# Side-chain swaps in a nanobody against LSM8

The target is the Sm-like protein LSM8 from Arabidopsis thaliana.

Target sequence: MAATTGLETLVDQIISVITNDGRNIVGVLKGFDQATNIILDESHERVFSTKEGVQQHVLGLYIIRGDNIGVIGELDEELDASLDFSKLRAHPLKPVVH

Starting nanobody, numbered sequentially along the chain: QVQLVESGGGLVQPGGSLRLSCAASGFSISGYYMTWVRQAPGKGPEWIADIYGERITDRDDSTKGRFTISRDNAKNTLYLQMTSLKPEDTALYYCTARKVRSSPSDPPADYRGPGTQVTVSS

Structure prediction before any mutation:
Amino acid sequence: MAATTGLETLVDQIISVITNDGRNIVGVLKGFDQATNIILDESHERVFSTKEGVQQHVLGLYIIRGDNIGVIGELDEELDASLDFSKLRAHPLKPVVH
Amino acid sequence: QVQLVESGGGLVQPGGSLRLSCAASGFSISGYYMTWVRQAPGKGPEWIADIYGERITDRDDSTKGRFTISRDNAKNTLYLQMTSLKPEDTALYYCTARKVRSSPSDPPADYRGPGTQVTVSS
């Protein structure tokens, strides 16, 4: 939950972000500001479903508002490269409910 | 009309200092990922530094500690402060601006200035 702490150490790393509206966005962290808005480059969204493989939608240089950040983590590139997205199935995440 | 115009280059002795400016018109730099790039004759482009918001990322190890990127949103201008200049810093210096998208439907925008020449005398 403390998404505002430690961001400096993640600059230039490939990170995976889960947003409060349930999206998974992956990209290289290029910067952030005092409101914890973050900038990702070479980014894409990963869309999970129970019926087909993981879809990847290109976003490029993209901002995620700080109030929409749920979870941030560094991507394990070796494990990620070993995954076969055409075979993965998962339920989509639901938006955060208050 | 969108435009980036660099200035402040010139001939300087080794050990000297220069401040480069990159004035933007036709858009606000506050919504853009701004960079300084240099290109020496016969070499590829070399990324010096970038800035978005109030955070600065220094990418170029060869200039580490000598060059500082900054911006003034009120003047819509990006700066590069260079100190302790060396002959190997001789290059064309230019700025770039890349629009930061907030929606998949936002169109991309990339701009580059013509550059300003920096020559450090031998």

Every structure and every change in binding described here is a computed prediction, and none has been measured.

## The CDR3 loop

Q: In round 1, would the P104→Q variant outcompete the starting design for the target?

A: No, it is predicted to lose. The binder's P104 rests against target L59, whereas the glutamine variant cannot be placed reliably on the target. A flexible, polar side chain probably gives up both the nonpolar contact and the restraint that proline puts on the loop. The starting design remains the current lead.

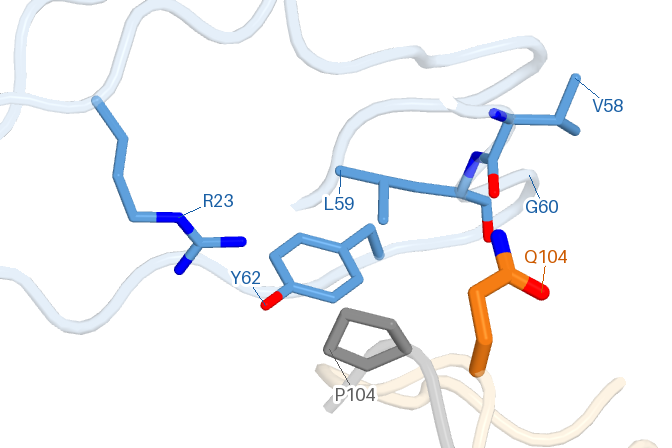
P104→Q near target L59 and Y62, with the old side chain in gray, the new one in orange and target residues in blue. The close-ups each come from a single predicted structure, whose polar contacts are dashed; the description keeps to bonds found in a majority of the models.

Q: For round 2, how does R101→Y rate as a modification to the binder?

A: Very harmful, the prediction says. The binder's R101 hydrogen-bonds to the backbone of target L59, and its own backbone pairs with that of target L61 and I63. With tyrosine, no convincing complex emerges. A bulky, rigid ring may keep the two backbones from lining up.

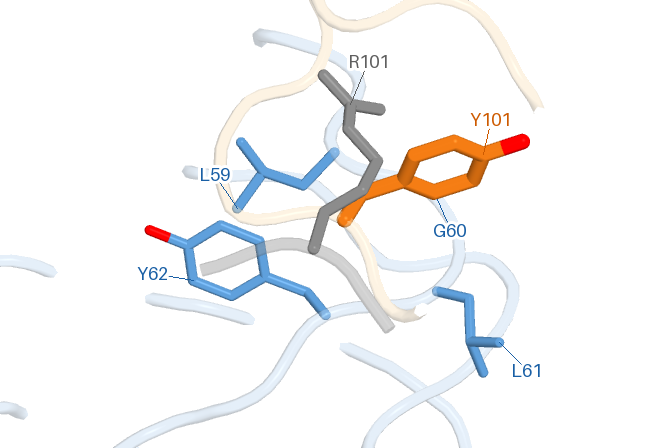
R101→Y beside target L59, G60, L61 and Y62.

Q: Could R98→Y, in round 3, give the binder a tighter hold on the target?

A: No, a far looser hold is expected. The binder's R98 forms a salt bridge with target D41 and lies against target L61. The tyrosine variant has no dependable pose. Its ring could in principle cover a leucine, but it offers an aspartate no positive charge, which may account for the loss.

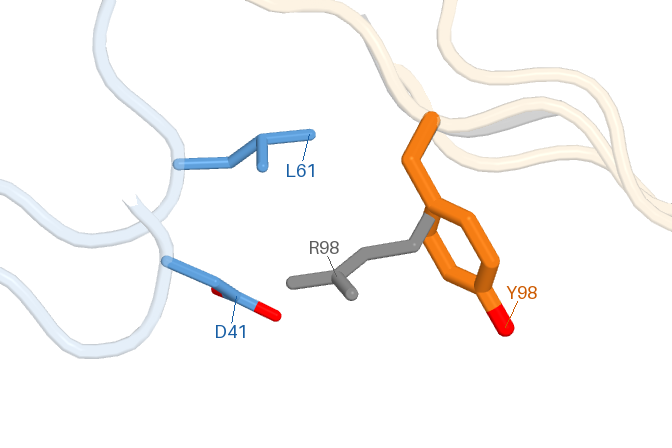
R98→Y beside target D41 and L61.

## CDR2 near target V11, D12 and K30

Q: If R59→V were made in round 4, would binding suffer?

A: No, predicted binding holds about steady, and the swap is not kept. The binder's R59 makes a salt bridge with target D12 but also sits near the like charge of target K30. Valine makes no lasting contact, and the bridge from binder R55 to target E8 disappears too. Relief from repulsion may offset the lost attractions.

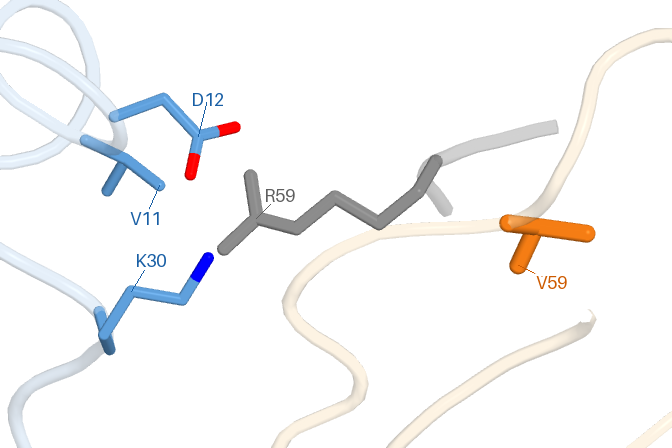
R59→V with target V11, D12 and K30.

Q: Would the T57→K variant of round 5 outcompete the current lead?

A: Plausibly not; they look evenly matched in the prediction. The binder's T57 only grazes target V11, D12 and K30. Lysine leans on V11 but forms no salt bridge with D12, and the extra packing seems to count for little. T57 stays.

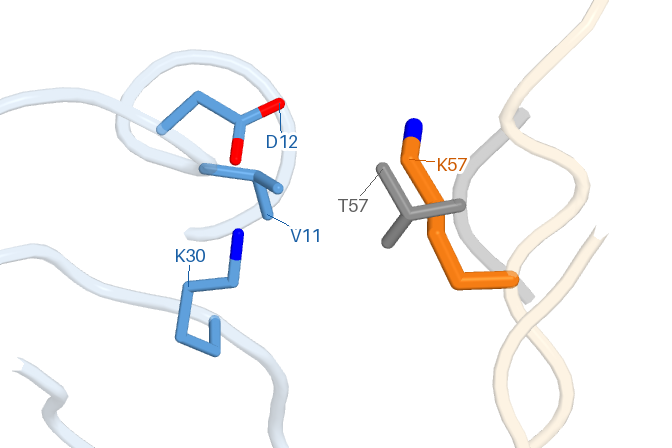
T57→K with target V11, D12 and K30.

## CDR3 along target L59 to I63

Q: How does R101→K rate in round 6?

A: Most likely beneficial to modelled binding, and it joins the current lead. Lysine keeps arginine's hydrogen bond to the backbone of target L59 and the backbone pairing with target L61 and I63. Nearby, binder P104 gains a contact with target Y62. Since tyrosine fares badly here, the position seems to suit a flexible, positive side chain, and the slimmer lysine may let the loop settle closer.

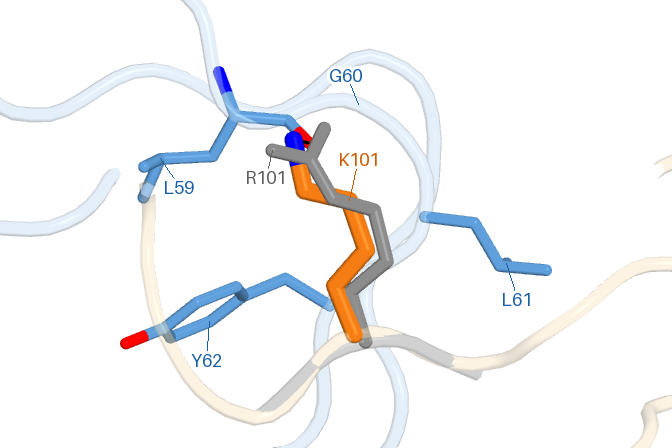
R101→K beside target L59, G60, L61 and Y62.

Q: Could V100→E tighten the binder's hold in round 7?

A: No, the computed hold is much looser. The binder's V100 nestles among target I39, L61, Y62 and I63, and the glutamate variant finds no clear way to sit on the target. Burying a charge in this hydrophobic patch would mean stripping away its water with no opposite charge to compensate.

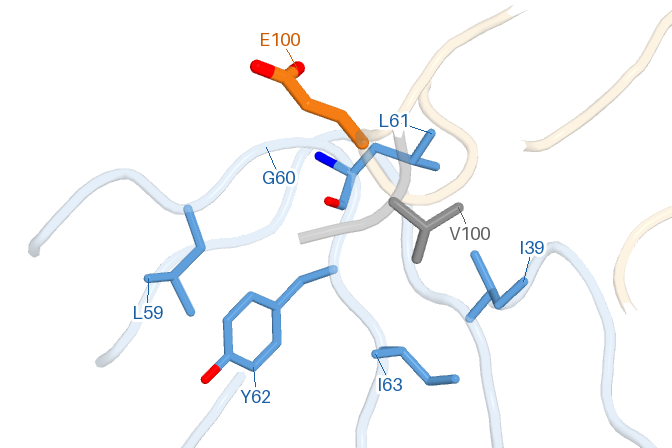
V100→E among target I39, L61, Y62 and I63.

Q: If round 8 brings in P108→E, does binding suffer?

A: No, binding is actually predicted to improve, and E108 is carried forward with K101. The binder's P108 has no consistent contact with the target, and glutamate only brushes target L59. So faint a contact does not explain the gain, though removing proline might let CDR3 adopt a more suitable shape.

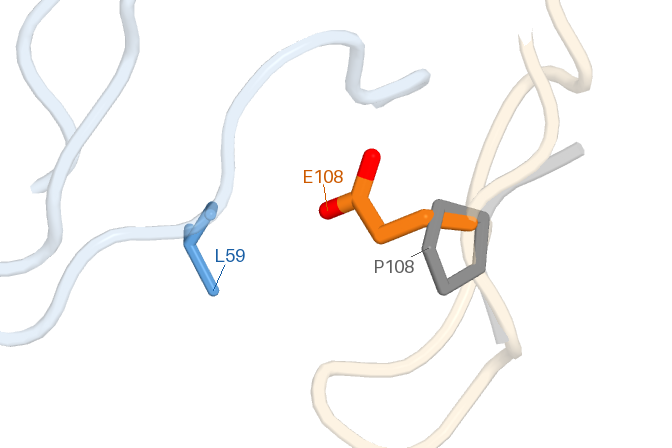
P108→E near target L59.

Q: In round 9, would the R98→E variant beat the current lead to the target?

A: No, it is expected to lose by a wide margin. Glutamate still lies against target L61, as arginine does, but the salt bridge to target D41 is gone and an acid now sits near an acid. Because the packing survives, the reversed charge is the likely cause.

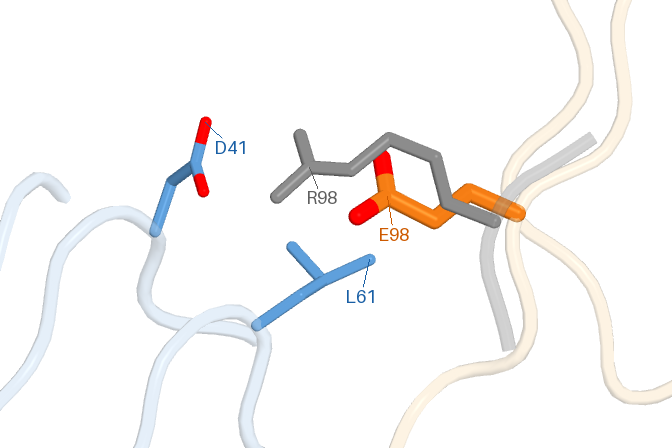
R98→E beside target D41 and L61.

Q: What rating does V100→W earn in round 10?

A: Severely harmful to predicted binding. In the current lead, the binder's V100 fits against target L61 and I63; with tryptophan, no trustworthy arrangement appears. Hydrophobicity alone seems insufficient. The large ring probably crowds the site and could disturb the backbone pairing of binder K101 next door.

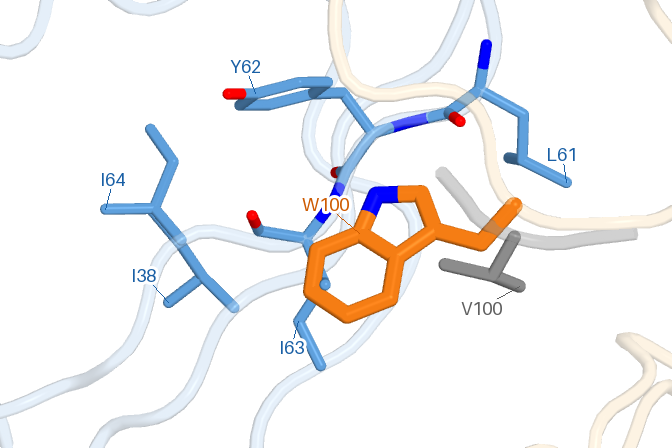
V100→W among target L61, Y62 and I63.

Q: Could S102→Y give a firmer grip in round 11?

A: No, the modelled grip is far weaker. The binder's S102 uses its backbone to hydrogen-bond with target Y62, while the tyrosine variant's position is uncertain. Tyrosine has the same backbone atoms, so the trouble is probably its bulk where the chains run close together.

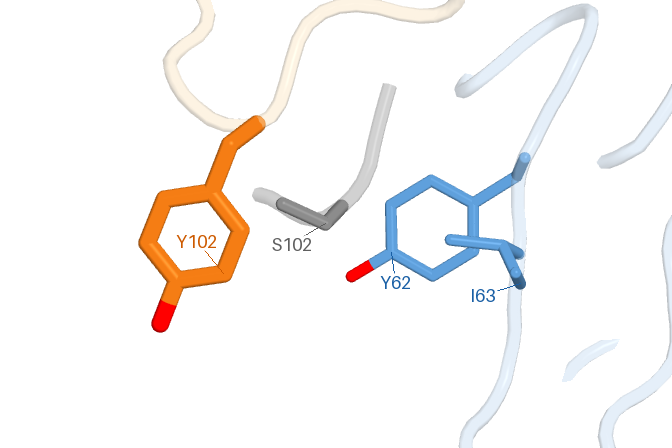
S102→Y beside target Y62 and I63.

## CDR1 and CDR3 around target L61

Q: Would binding suffer with Y33→R in round 12?

A: Yes, it is predicted to suffer badly. Y33, in the binder's CDR1, lies against target K30 and L61, and an aromatic ring suits the hydrocarbon parts of both. The arginine variant yields no well-defined complex. It removes that ring and would bring a positive charge near K30, and either change could contribute.

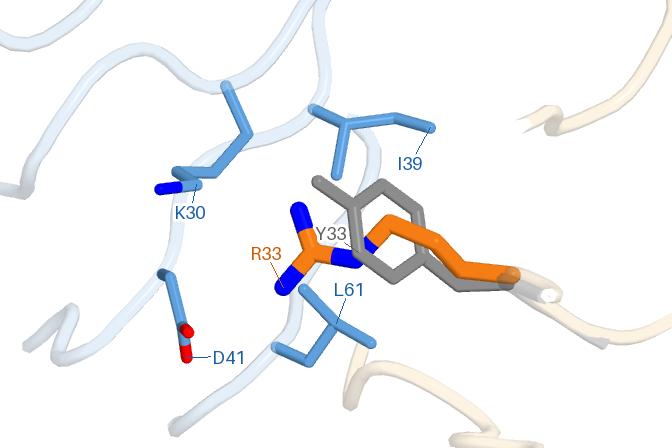
Y33→R with target K30, I39, D41 and L61.

Q: Would round 13's S103→P variant outcompete the current lead?

A: No, it falls far behind in the prediction. The binder's S103 makes only glancing contact with target Y62, and the proline variant cannot be positioned with confidence. That small contact hardly explains the loss. Proline restricts the backbone and removes its amide hydrogen, so it may distort CDR3.

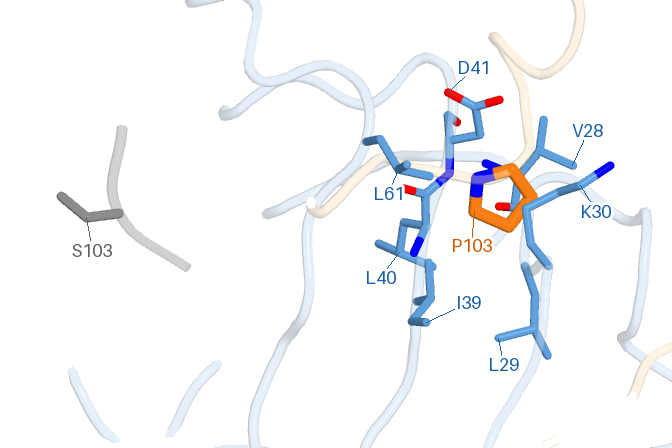
S103→P with target K30, I39, D41 and L61.

Q: How should R98→M be rated in round 14?

A: Most likely very harmful to computed binding. The binder's R98 engages both D41 and L61 of the target, whereas methionine leaves the binding mode unresolved. It is long and flexible enough for the leucine, but uncharged. Together with tyrosine and glutamate, it points to the D41 salt bridge as what this position needs.

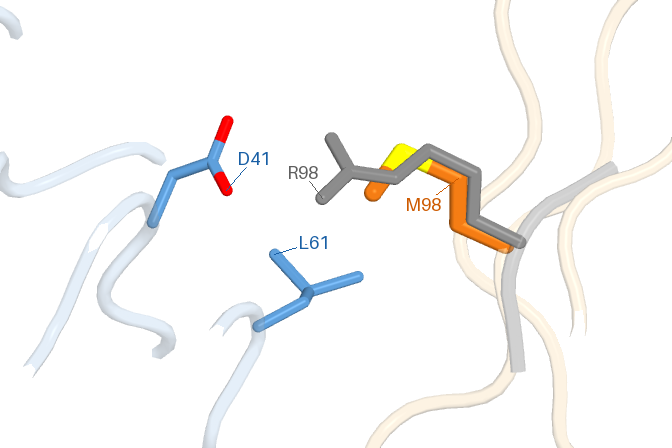
R98→M beside target D41 and L61.

Q: In round 15, could E108→W strengthen the binder's hold?

A: No, a much looser hold is predicted. The binder's E108 just skims target L59, and the tryptophan variant has no credible fit. The contacts give no clear reason, although a large aromatic group may disrupt the loop where a flexible, polar one can stay in water.

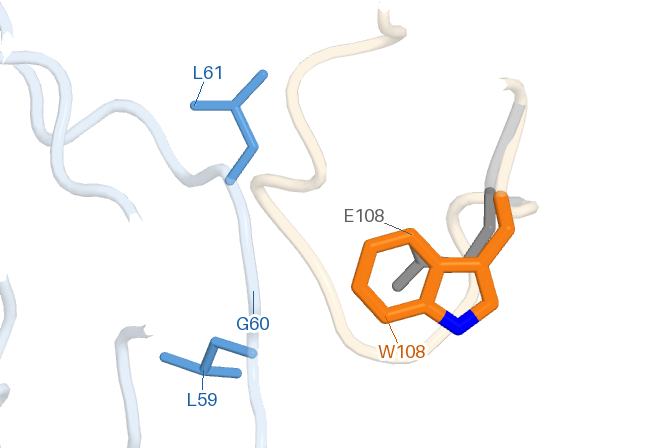
E108→W near target L59, G60 and L61.

## CDR2 beside target F32

Q: If R55→P were made in round 16, would binding suffer?

A: No, it is expected to improve, and the swap is kept. The binder's R55 rests on target F32, while proline has no persistent target contact. However, neighboring binder E54 now packs against F32 and forms a backbone-to-backbone hydrogen bond with it. Binder Y33 also gains target I39, though binder P104 loses target Y62. Proline may help indirectly, shaping CDR2 so that E54 meets the target strand.

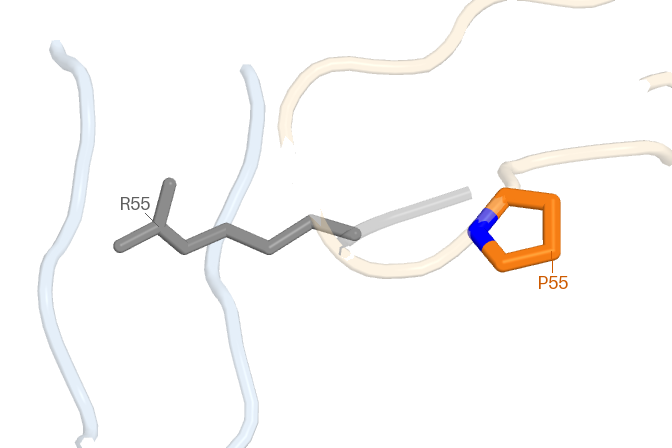
R55→P in close-up, with no target residue near enough to be drawn.

## The whole interface

The best design of the series carries R55→P/R101→K/P108→E. Its predicted binding is far better than that of the start, and its modelled interface is moderately confident.

Final sequence: QVQLVESGGGLVQPGGSLRLSCAASGFSISGYYMTWVRQAPGKGPEWIADIYGEPITDRDDSTKGRFTISRDNAKNTLYLQMTSLKPEDTALYYCTARKVKSSPSDPEADYRGPGTQVTVSS

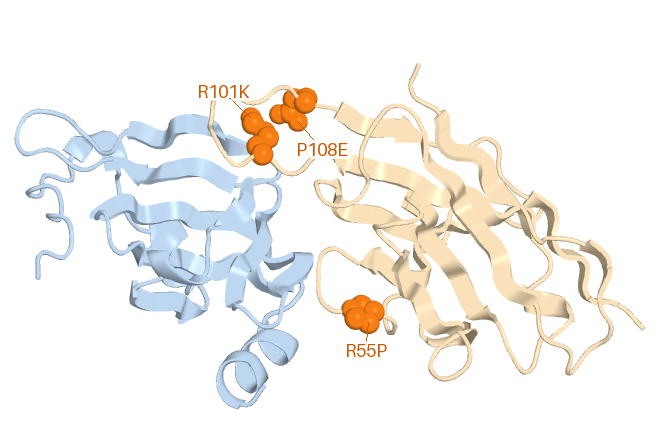
The final complex, with the target in pale blue, the binder in pale orange and the side chains that differ from the start as orange spheres.

The predictions favor a binder that covers the hydrophobic patch of target I39, L61, Y62 and I63 and pairs its backbone with the target's. In the binder's CDR3, that calls for arginine at 98 to meet target D41, a compact nonpolar valine at 100, and lysine ahead of arginine at 101. Small serines at 102 and 103, proline at 104 and glutamate at 108 are preferred over the alternatives tried.

Outside CDR3, the predictions favor the ring of binder Y33 against target K30, I39 and L61, and proline at binder position 55, with E54 meeting target F32 and Q34. Binder Y52 also covers target I39 and I63, though no swap tests it. Binder positions 57 and 59 appear more forgiving.

In the binder, the predictions argue against losing the positive charge at 98, placing a charge at 33 or 100, and putting large aromatic rings at 100, 101, 102 or 108. Proline has to be judged site by site: it is favored at 55 and 104, and best avoided at 103 and 108.